The target is an NAD(P)-binding domain-containing protein from flowering plants (Mesangiospermae), possibly just one domain of it. The site comprises a strand, neighboring loops and a helical stretch with a largely hydrophobic face.

Target sequence: MSGKVVCVTGASGYIASWLVKLLLQKGYAVKGSVRDPEEPKKTEHLRQLEGANERLHLLKGNLLEGFI

The binder is a nanobody, with this starting sequence: QVQLQESGGGLVQAGGSLRLSCAASGRTISDYAMAWFRQTPGKEREFVAAIDDPGIMELYADSVKGRLTISRGNAKNTVSLQMNVLKPDDTAVYYCAAEREEGGRLEDYWGQGTQVTVSS

Predicted complex (target, then binder):
Amino acid sequence: MSGKVVCVTGASGYIASWLVKLLLQKGYAVKGSVRDPEEPKKTEHLRQLEGANERLHLLKGNLLEGFI
Amino acid sequence: QVQLQESGGGLVQAGGSLRLSCAASGRTISDYAMAWFRQTPGKEREFVAAIDDPGIMELYADSVKGRLTISRGNAKNTVSLQMNVLKPDDTAVYYCAAEREEGGRLEDYWGQGTQVTVSS
Repeated sequence: MSGKVVCVTGASGYIASWLVKLLLQKGYAVKGSVRDPEEPKKTEHLRQLEGANERLHLLKGNLLEGFI
Repeated sequence: QVQLQESGGGLVQAGGSLRLSCAASGRTISDYAMAWFRQTPGKEREFVAAIDDPGIMELYADSVKGRLTISRGNAKNTVSLQMNVLKPDDTAVYYCAAEREEGGRLEDYWGQGTQVTVSS
């Protein structure tokens, strides 16, 4: 395995949200990029996922340093 | 604009195999996360499998783990789902989906679906 942290771009997308969900279920920490981490309507479904409180980190999507 | 077309569905006996293919046109899909979902009448769409845009990570629903395999054919601009040891519960319409974020916008594309029917 490549470690316990995975980056997911566009994390609020339909497919990406499923990836985040499954990764959290498998015990990974997830760094997810979203357009606006402070917009509840686009992030609420992610923050409610099991494991998200401790292992999901939402980042503004234009933060190249957060993913390099 | 990406257009997706599934193929390879059909009728198969329990225990059998099928290989679904999803052909993309309009753009190359190497930069897209790709996934398969399935739906039976009266139920919500169910996640089946996904492969990330680099193609390194494959994720599967627990109900299909070990029996289904997602793969990319970037040279043919396709994604495939190899389905082995099929069960009647696998009967559904299977949809291919592609997703990418570009410039802060999410792009989602869906195929029209292909029917898989597994008889006992």

Numbering runs sequentially along each chain. On the target, the strand spans V6 to T9, a loop includes G10, S12 and G13, and the helical residues lie between Y14 and K26. All structures here are computed, as is every verdict on whether binding rises, falls or holds. Mutations are always in the binder, and each mutant is made from and compared with the current lead, the best design so far.

Problem: What happens when D53W in CDR2 is combined with L106I and D108R in CDR3?

Solution: The mutant is predicted to bind better and becomes the current lead. R108 rests against target Y14, which the aspartate only grazed, plausibly because a longer side chain can lie along the ring. I106 keeps the leucine's contacts with target G10 and G13, and W53 just reaches target T9. Binder E101 loses its hydrogen bond to the target G10 backbone. No single mutation can be credited.

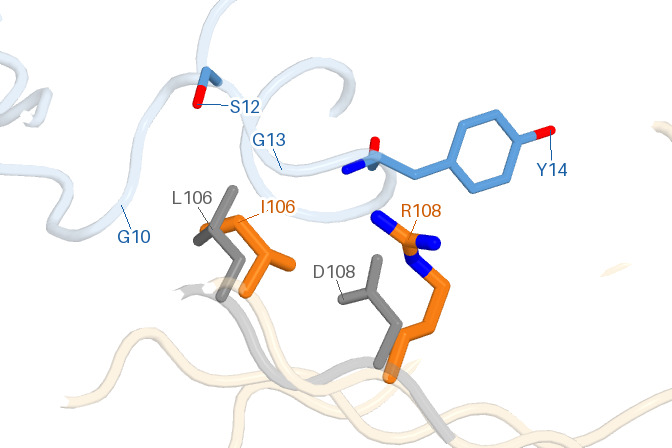
L106I and D108R near target G10, S12, G13 and Y14, with old side chains gray, new ones orange and target residues blue. Only one of the repeated predictions is pictured each time, with dashes for its possible hydrogen bonds; only those that persist from model to model count as bonds in the text.

Problem: How does R108K fare?

Solution: It is predicted to be very damaging. Arginine lay against target Y14, whereas the lysine mutant cannot be placed reliably. Lysine keeps the positive charge, so charge alone seems insufficient here.

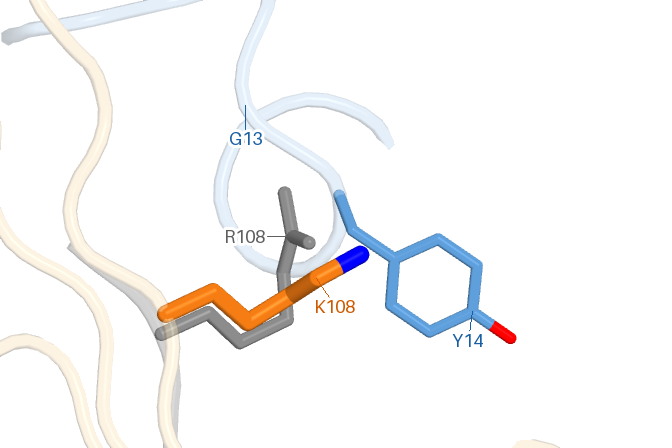
R108K beside target G13 and Y14.

Problem: What does R108W do at the same position?

Solution: The calculation strongly disfavors it. An aromatic ring might seem a natural replacement for arginine against target Y14, but no dependable binding arrangement emerges. Tryptophan may be too bulky for this spot.

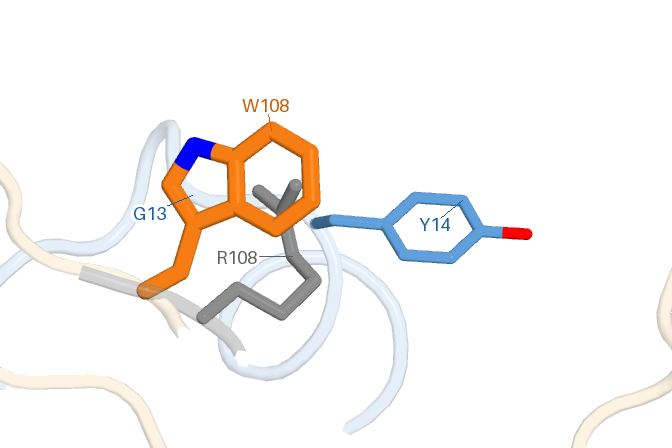
R108W with target G13 and Y14.

Problem: What follows from E101H in CDR3?

Solution: The modelled interface deteriorates sharply. Glutamate sat against target G10, and with histidine the nanobody's placement becomes uncertain. Losing the negative charge beside this loop is one possible cause.

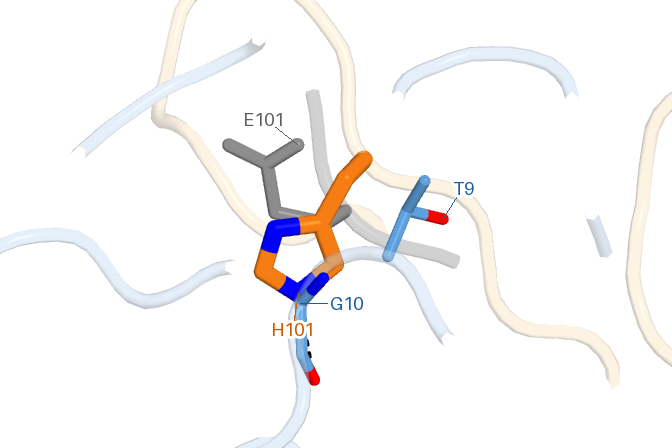
E101H near target T9 and G10.

Problem: What is the effect of A33D in CDR1?

Solution: It is predicted to be advantageous and joins the current lead. Alanine lightly touched target I15 and L19; aspartate also brushes T9 and A16. Its extra reach may help, though such faint contacts do not clearly explain the gain.

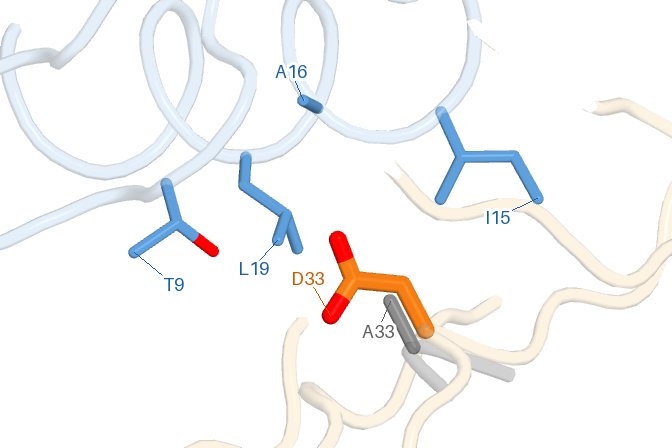
A33D among target T9, I15, A16 and L19.

Problem: How does the design respond to I56G in CDR2?

Solution: The mutation is predicted to be tolerated, with about the same result, and the current lead stays. Neither residue makes lasting contact with the target. Elsewhere, binder D33 settles against target L19, while binder W53 loses a hydrogen bond that it makes to target T9 in the current lead.

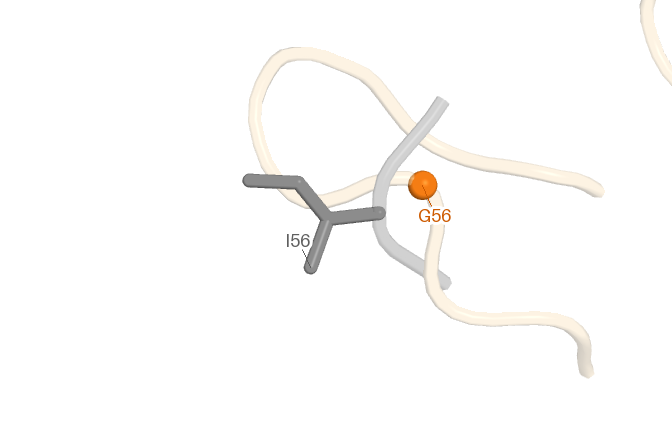
I56G, with no target residue close enough to draw.

Problem: What if I56G is paired with D52M, also in CDR2?

Solution: The modelled interface improves, and both mutations are carried forward. Aspartate only skimmed target L19, whereas methionine nestles against V6, L19 and L23. Since I56G alone was neutral, the gain points to D52M, probably because a flexible nonpolar chain suits this hydrophobic patch better than a charge. G56 stays out of contact, the D33 and W53 shifts recur, and binder F37 gains target I15.

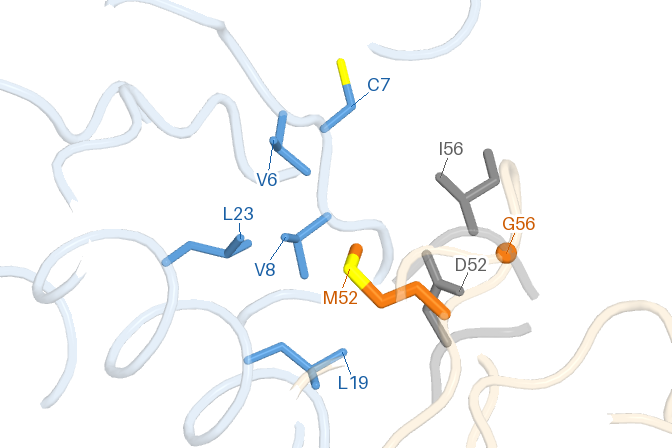
D52M and I56G, with target V6, C7, V8, L19 and L23.

Problem: What comes of E99Q, E101D and I106L together in CDR3?

Solution: This mutant is predicted to bind far worse, and its position on the target is unresolved. E99 had hydrogen-bonded to the backbone of target Y14, I15 and A16, while E101 and I106 lay along the glycine-rich loop. Backbone NH groups at the start of a helix welcome a negative charge, so neutralizing E99 is a plausible, though unisolated, cause.

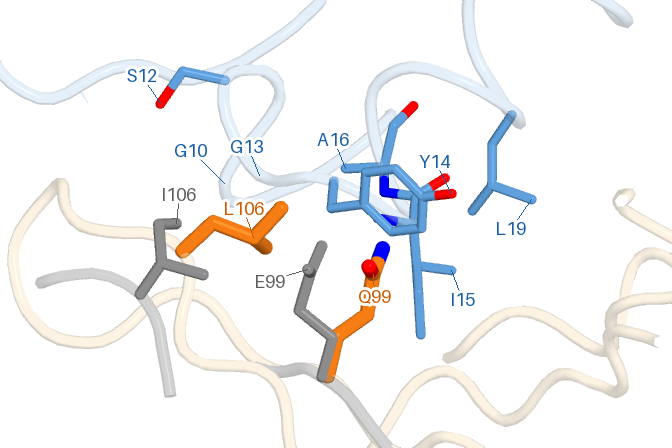
E99Q and I106L laid onto the earlier design's pose, with target G10, S12, G13 to A16 and L19.

Problem: How do L59H in CDR2 and A97I and R108K in CDR3 perform together?

Solution: They are heavily disfavored by the calculation. Leucine spanned target L19, L23 and K26, but the more polar histidine retains only L19. I97 meets target Y14 and I15, where alanine hardly reached I15, and K108 still contacts Y14. Binder M52 trades target V6 for I15, and binder D33 and F37 lose contacts. R108K was already harmful alone, so the other mutations' roles are unclear.

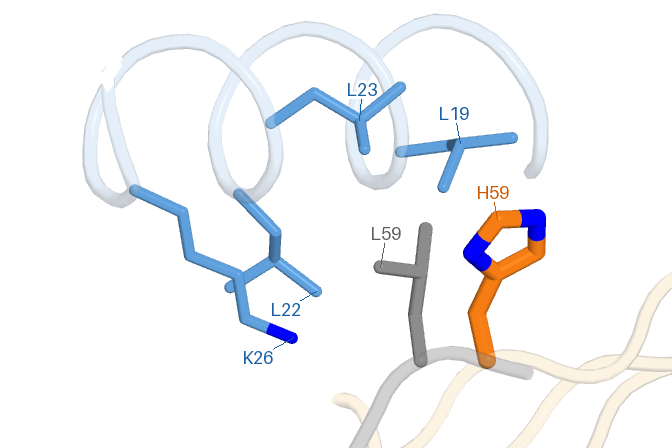
L59H facing target L19, L22, L23 and K26.

Problem: What results from M52W, W53S and A97Y?

Solution: Predicted binding falls steeply, and no trustworthy complex is obtained. M52 had fitted against target V6, L19 and L23, W53 had no persistent contact, and A97 grazed target I15. Large rings at 52 and 97 may crowd the helix, but their effects cannot be separated from that of W53S.

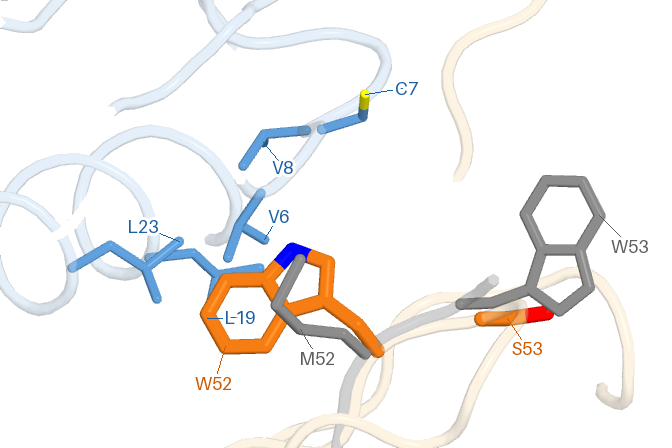
M52W and W53S laid onto the earlier design's pose, near target V6, C7, V8, L19 and L23.

Problem: What happens with L59E and E99V?

Solution: The pair is predicted to be severely damaging, leaving the binding geometry undetermined. Glutamate at 59 could in principle pair with target K26, but it also brings charge to L19 and L23, where leucine lay. Valine's side chain cannot accept E99's hydrogen bonds from the target backbone. Either change could be responsible.

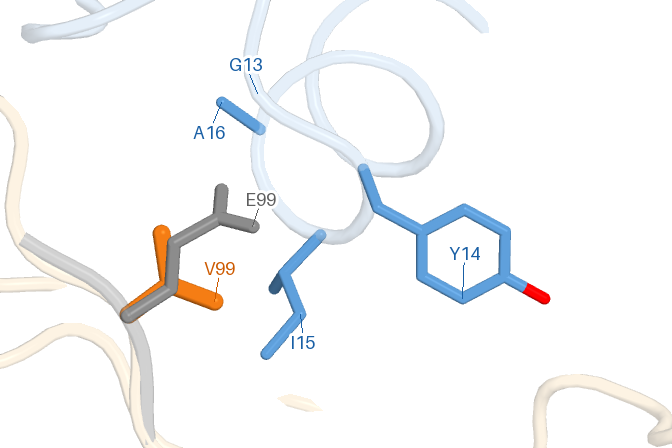
E99V laid onto the earlier design's pose, beside target G13, Y14, I15 and A16.

Problem: How does A35L in CDR1 fare alongside E99F?

Solution: The calculation strongly disfavors this mutant and finds no convincing placement. A35 and E99 both contacted target I15, so enlarging both may overfill the space. Phenylalanine also lacks the carboxylate that bonded to the start of the target helix.

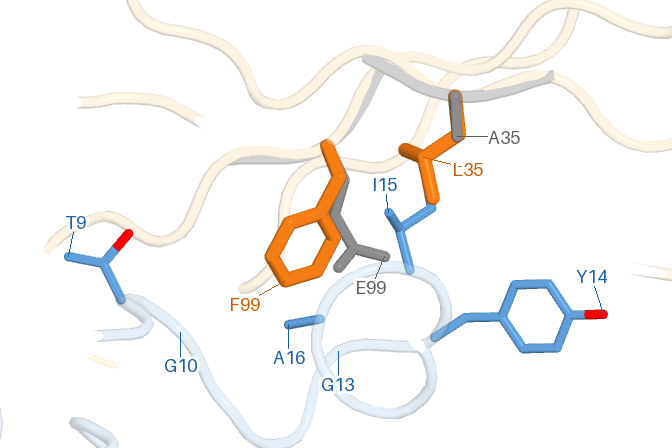
E99F and A35L laid onto the earlier design's pose, with target T9, G10 and G13 to A16.

Problem: What does R108V do?

Solution: It is predicted to be tolerated, with little net change, and the current lead keeps arginine. Valine only brushes target Y14, and binder F37 loses target I15. Arginine's fuller contact thus appears dispensable. The contacts do not explain why valine is accepted when lysine and tryptophan are not.

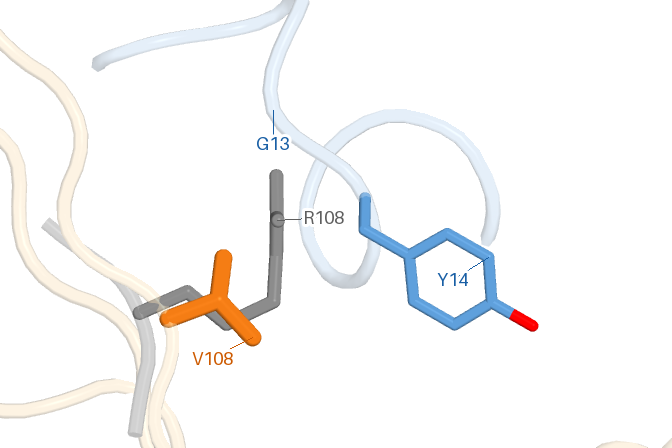
R108V next to target G13 and Y14.

Problem: What is the outcome of L59M with R108P?

Solution: The mutant is predicted to bind worse. Methionine adds target L22 to leucine's contacts, proline still meets target Y14, and the backbone of binder G103 hydrogen-bonds to target R35. However, binder M52 shifts from target V6 to I15, binder D33 loses target L19, and binder F37 loses target I15. Those losses, or proline's constraint on CDR3, may outweigh the gains.

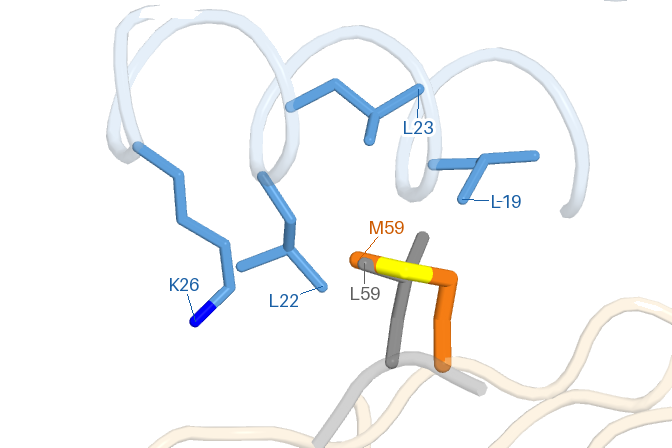
L59M against target L19, L22, L23 and K26.

Problem: How does the charge reversal E101K turn out?

Solution: The modelled interface deteriorates greatly. Lysine keeps glutamate's contact with target G10 and adds hydrogen bonds to T9, including its backbone. Yet binder D33 and M52 shift toward target I15, giving up L19 and V6 respectively, and binder F37 loses target I15. Together with E101H, this suggests that glutamate helps seat the nanobody in a way new local bonds cannot replace.

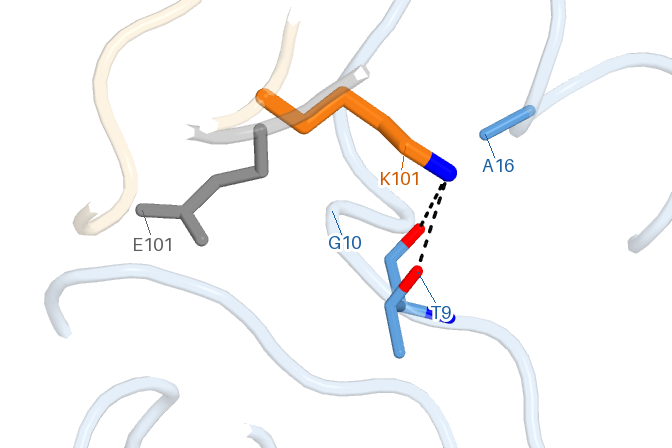
E101K near target T9, G10 and A16.

Problem: What is the effect of E99D?

Solution: It is predicted to be highly damaging, with no reliable docking. Aspartate keeps the charge but is one methylene shorter, and probably cannot reach the backbone of target Y14, I15 and A16 as glutamate did. Length appears to matter along with chemistry.

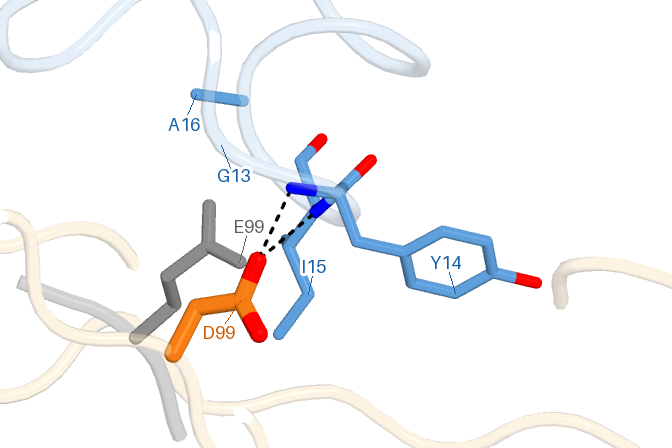
E99D beside target G13, Y14, I15 and A16.

Problem: What follows from A35R, M52L and L59G?

Solution: This mutant is predicted to bind much worse, and its orientation is uncertain. Arginine introduces bulk and charge where alanine met target I15. Leucine reshapes the side chain that reached target V6, L19 and L23, and glycine removes the one spanning L19, L23 and K26. Any of these could contribute.

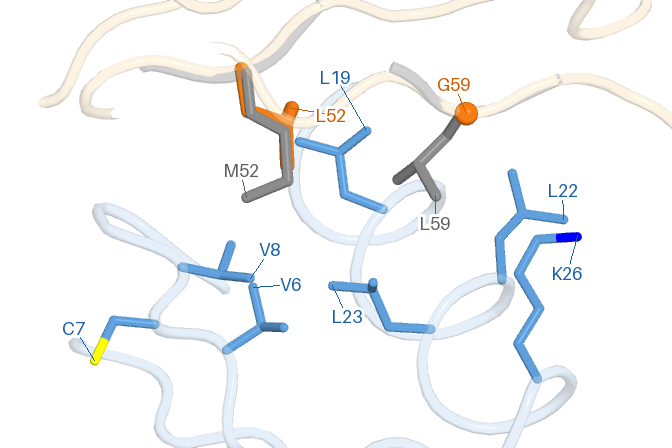
M52L and L59G laid onto the earlier design's pose, with target V6 to V8, L19, L22, L23 and K26.

Problem: How do E99M, G104Q and R108L perform in CDR3?

Solution: They are strongly disfavored by the calculation, which yields no credible binding mode. G104 had grazed target R35, and R108 had lain against target Y14. Methionine roughly matches glutamate's length but lacks its carboxylate, so lost backbone hydrogen bonds are again a likely, though unisolated, cause.

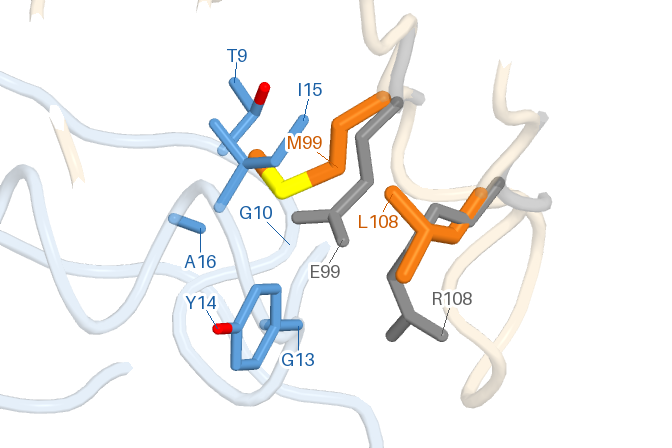
E99M and R108L laid onto the earlier design's pose, near target T9, G10 and G13 to A16.

Problem: What does P54N in CDR2 do?

Solution: The modelled interface improves, and this mutant becomes the current lead. Proline had no stable contact, whereas asparagine hydrogen-bonds to the backbone of target C7. Binder W53 now lies against target T9 and hydrogen-bonds to it, and binder M52 gains target V8 while releasing L23. Binder K65 also no longer sits near the like charge of target K26. A polar, less rigid residue seems to let CDR2 settle along the strand.

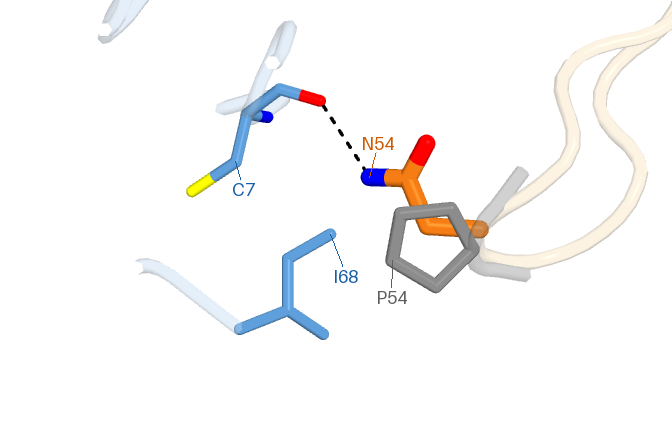
P54N with target C7 and I68.

The best design overall carries A33D, D52M, D53W, P54N, I56G, L106I and D108R. It is predicted to bind far better than the starting nanobody, with a confidently modelled interface.

Its sequence: QVQLQESGGGLVQAGGSLRLSCAASGRTISDYDMAWFRQTPGKEREFVAAIMWNGGMELYADSVKGRLTISRGNAKNTVSLQMNVLKPDDTAVYYCAAEREEGGRIERYWGQGTQVTVSS

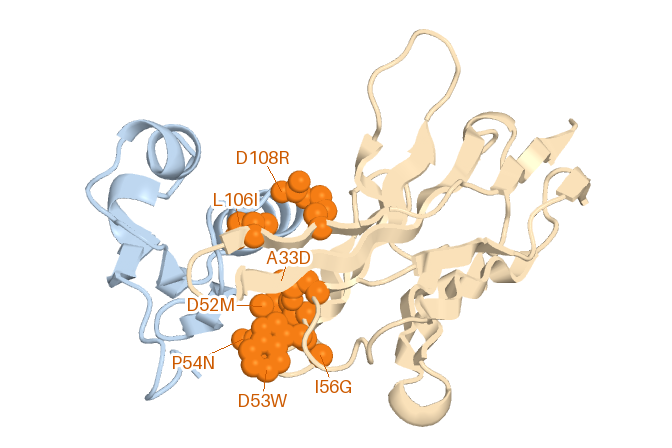
The whole final complex, with the target pale blue, the binder pale orange and side chains that differ from the start as orange spheres.

Against this target, the predictions favor glutamate at binder position 99, bonding to the backbone of target Y14, I15 and A16, and glutamate at 101 beside target G10. Along the target strand, they favor flexible, nonpolar M52 against V6 and V8 and hydrogen-bonding N54 at C7, in a design where W53 meets T9. The target helix is covered by binder F37, F47, L59 and W110, with small A35 against target I15 and D33 preferred over alanine near target L19. Binder I106 lies over the loop glycines, and position 108 accepts arginine or valine beside target Y14.

The predictions argue against shortening E99, histidine or lysine at 101, and lysine or tryptophan at 108. Less certainly, because the evidence comes from combined mutations, they discourage uncharged residues at 99, bulk at 35 and 97, and polar residues or glycine at 59.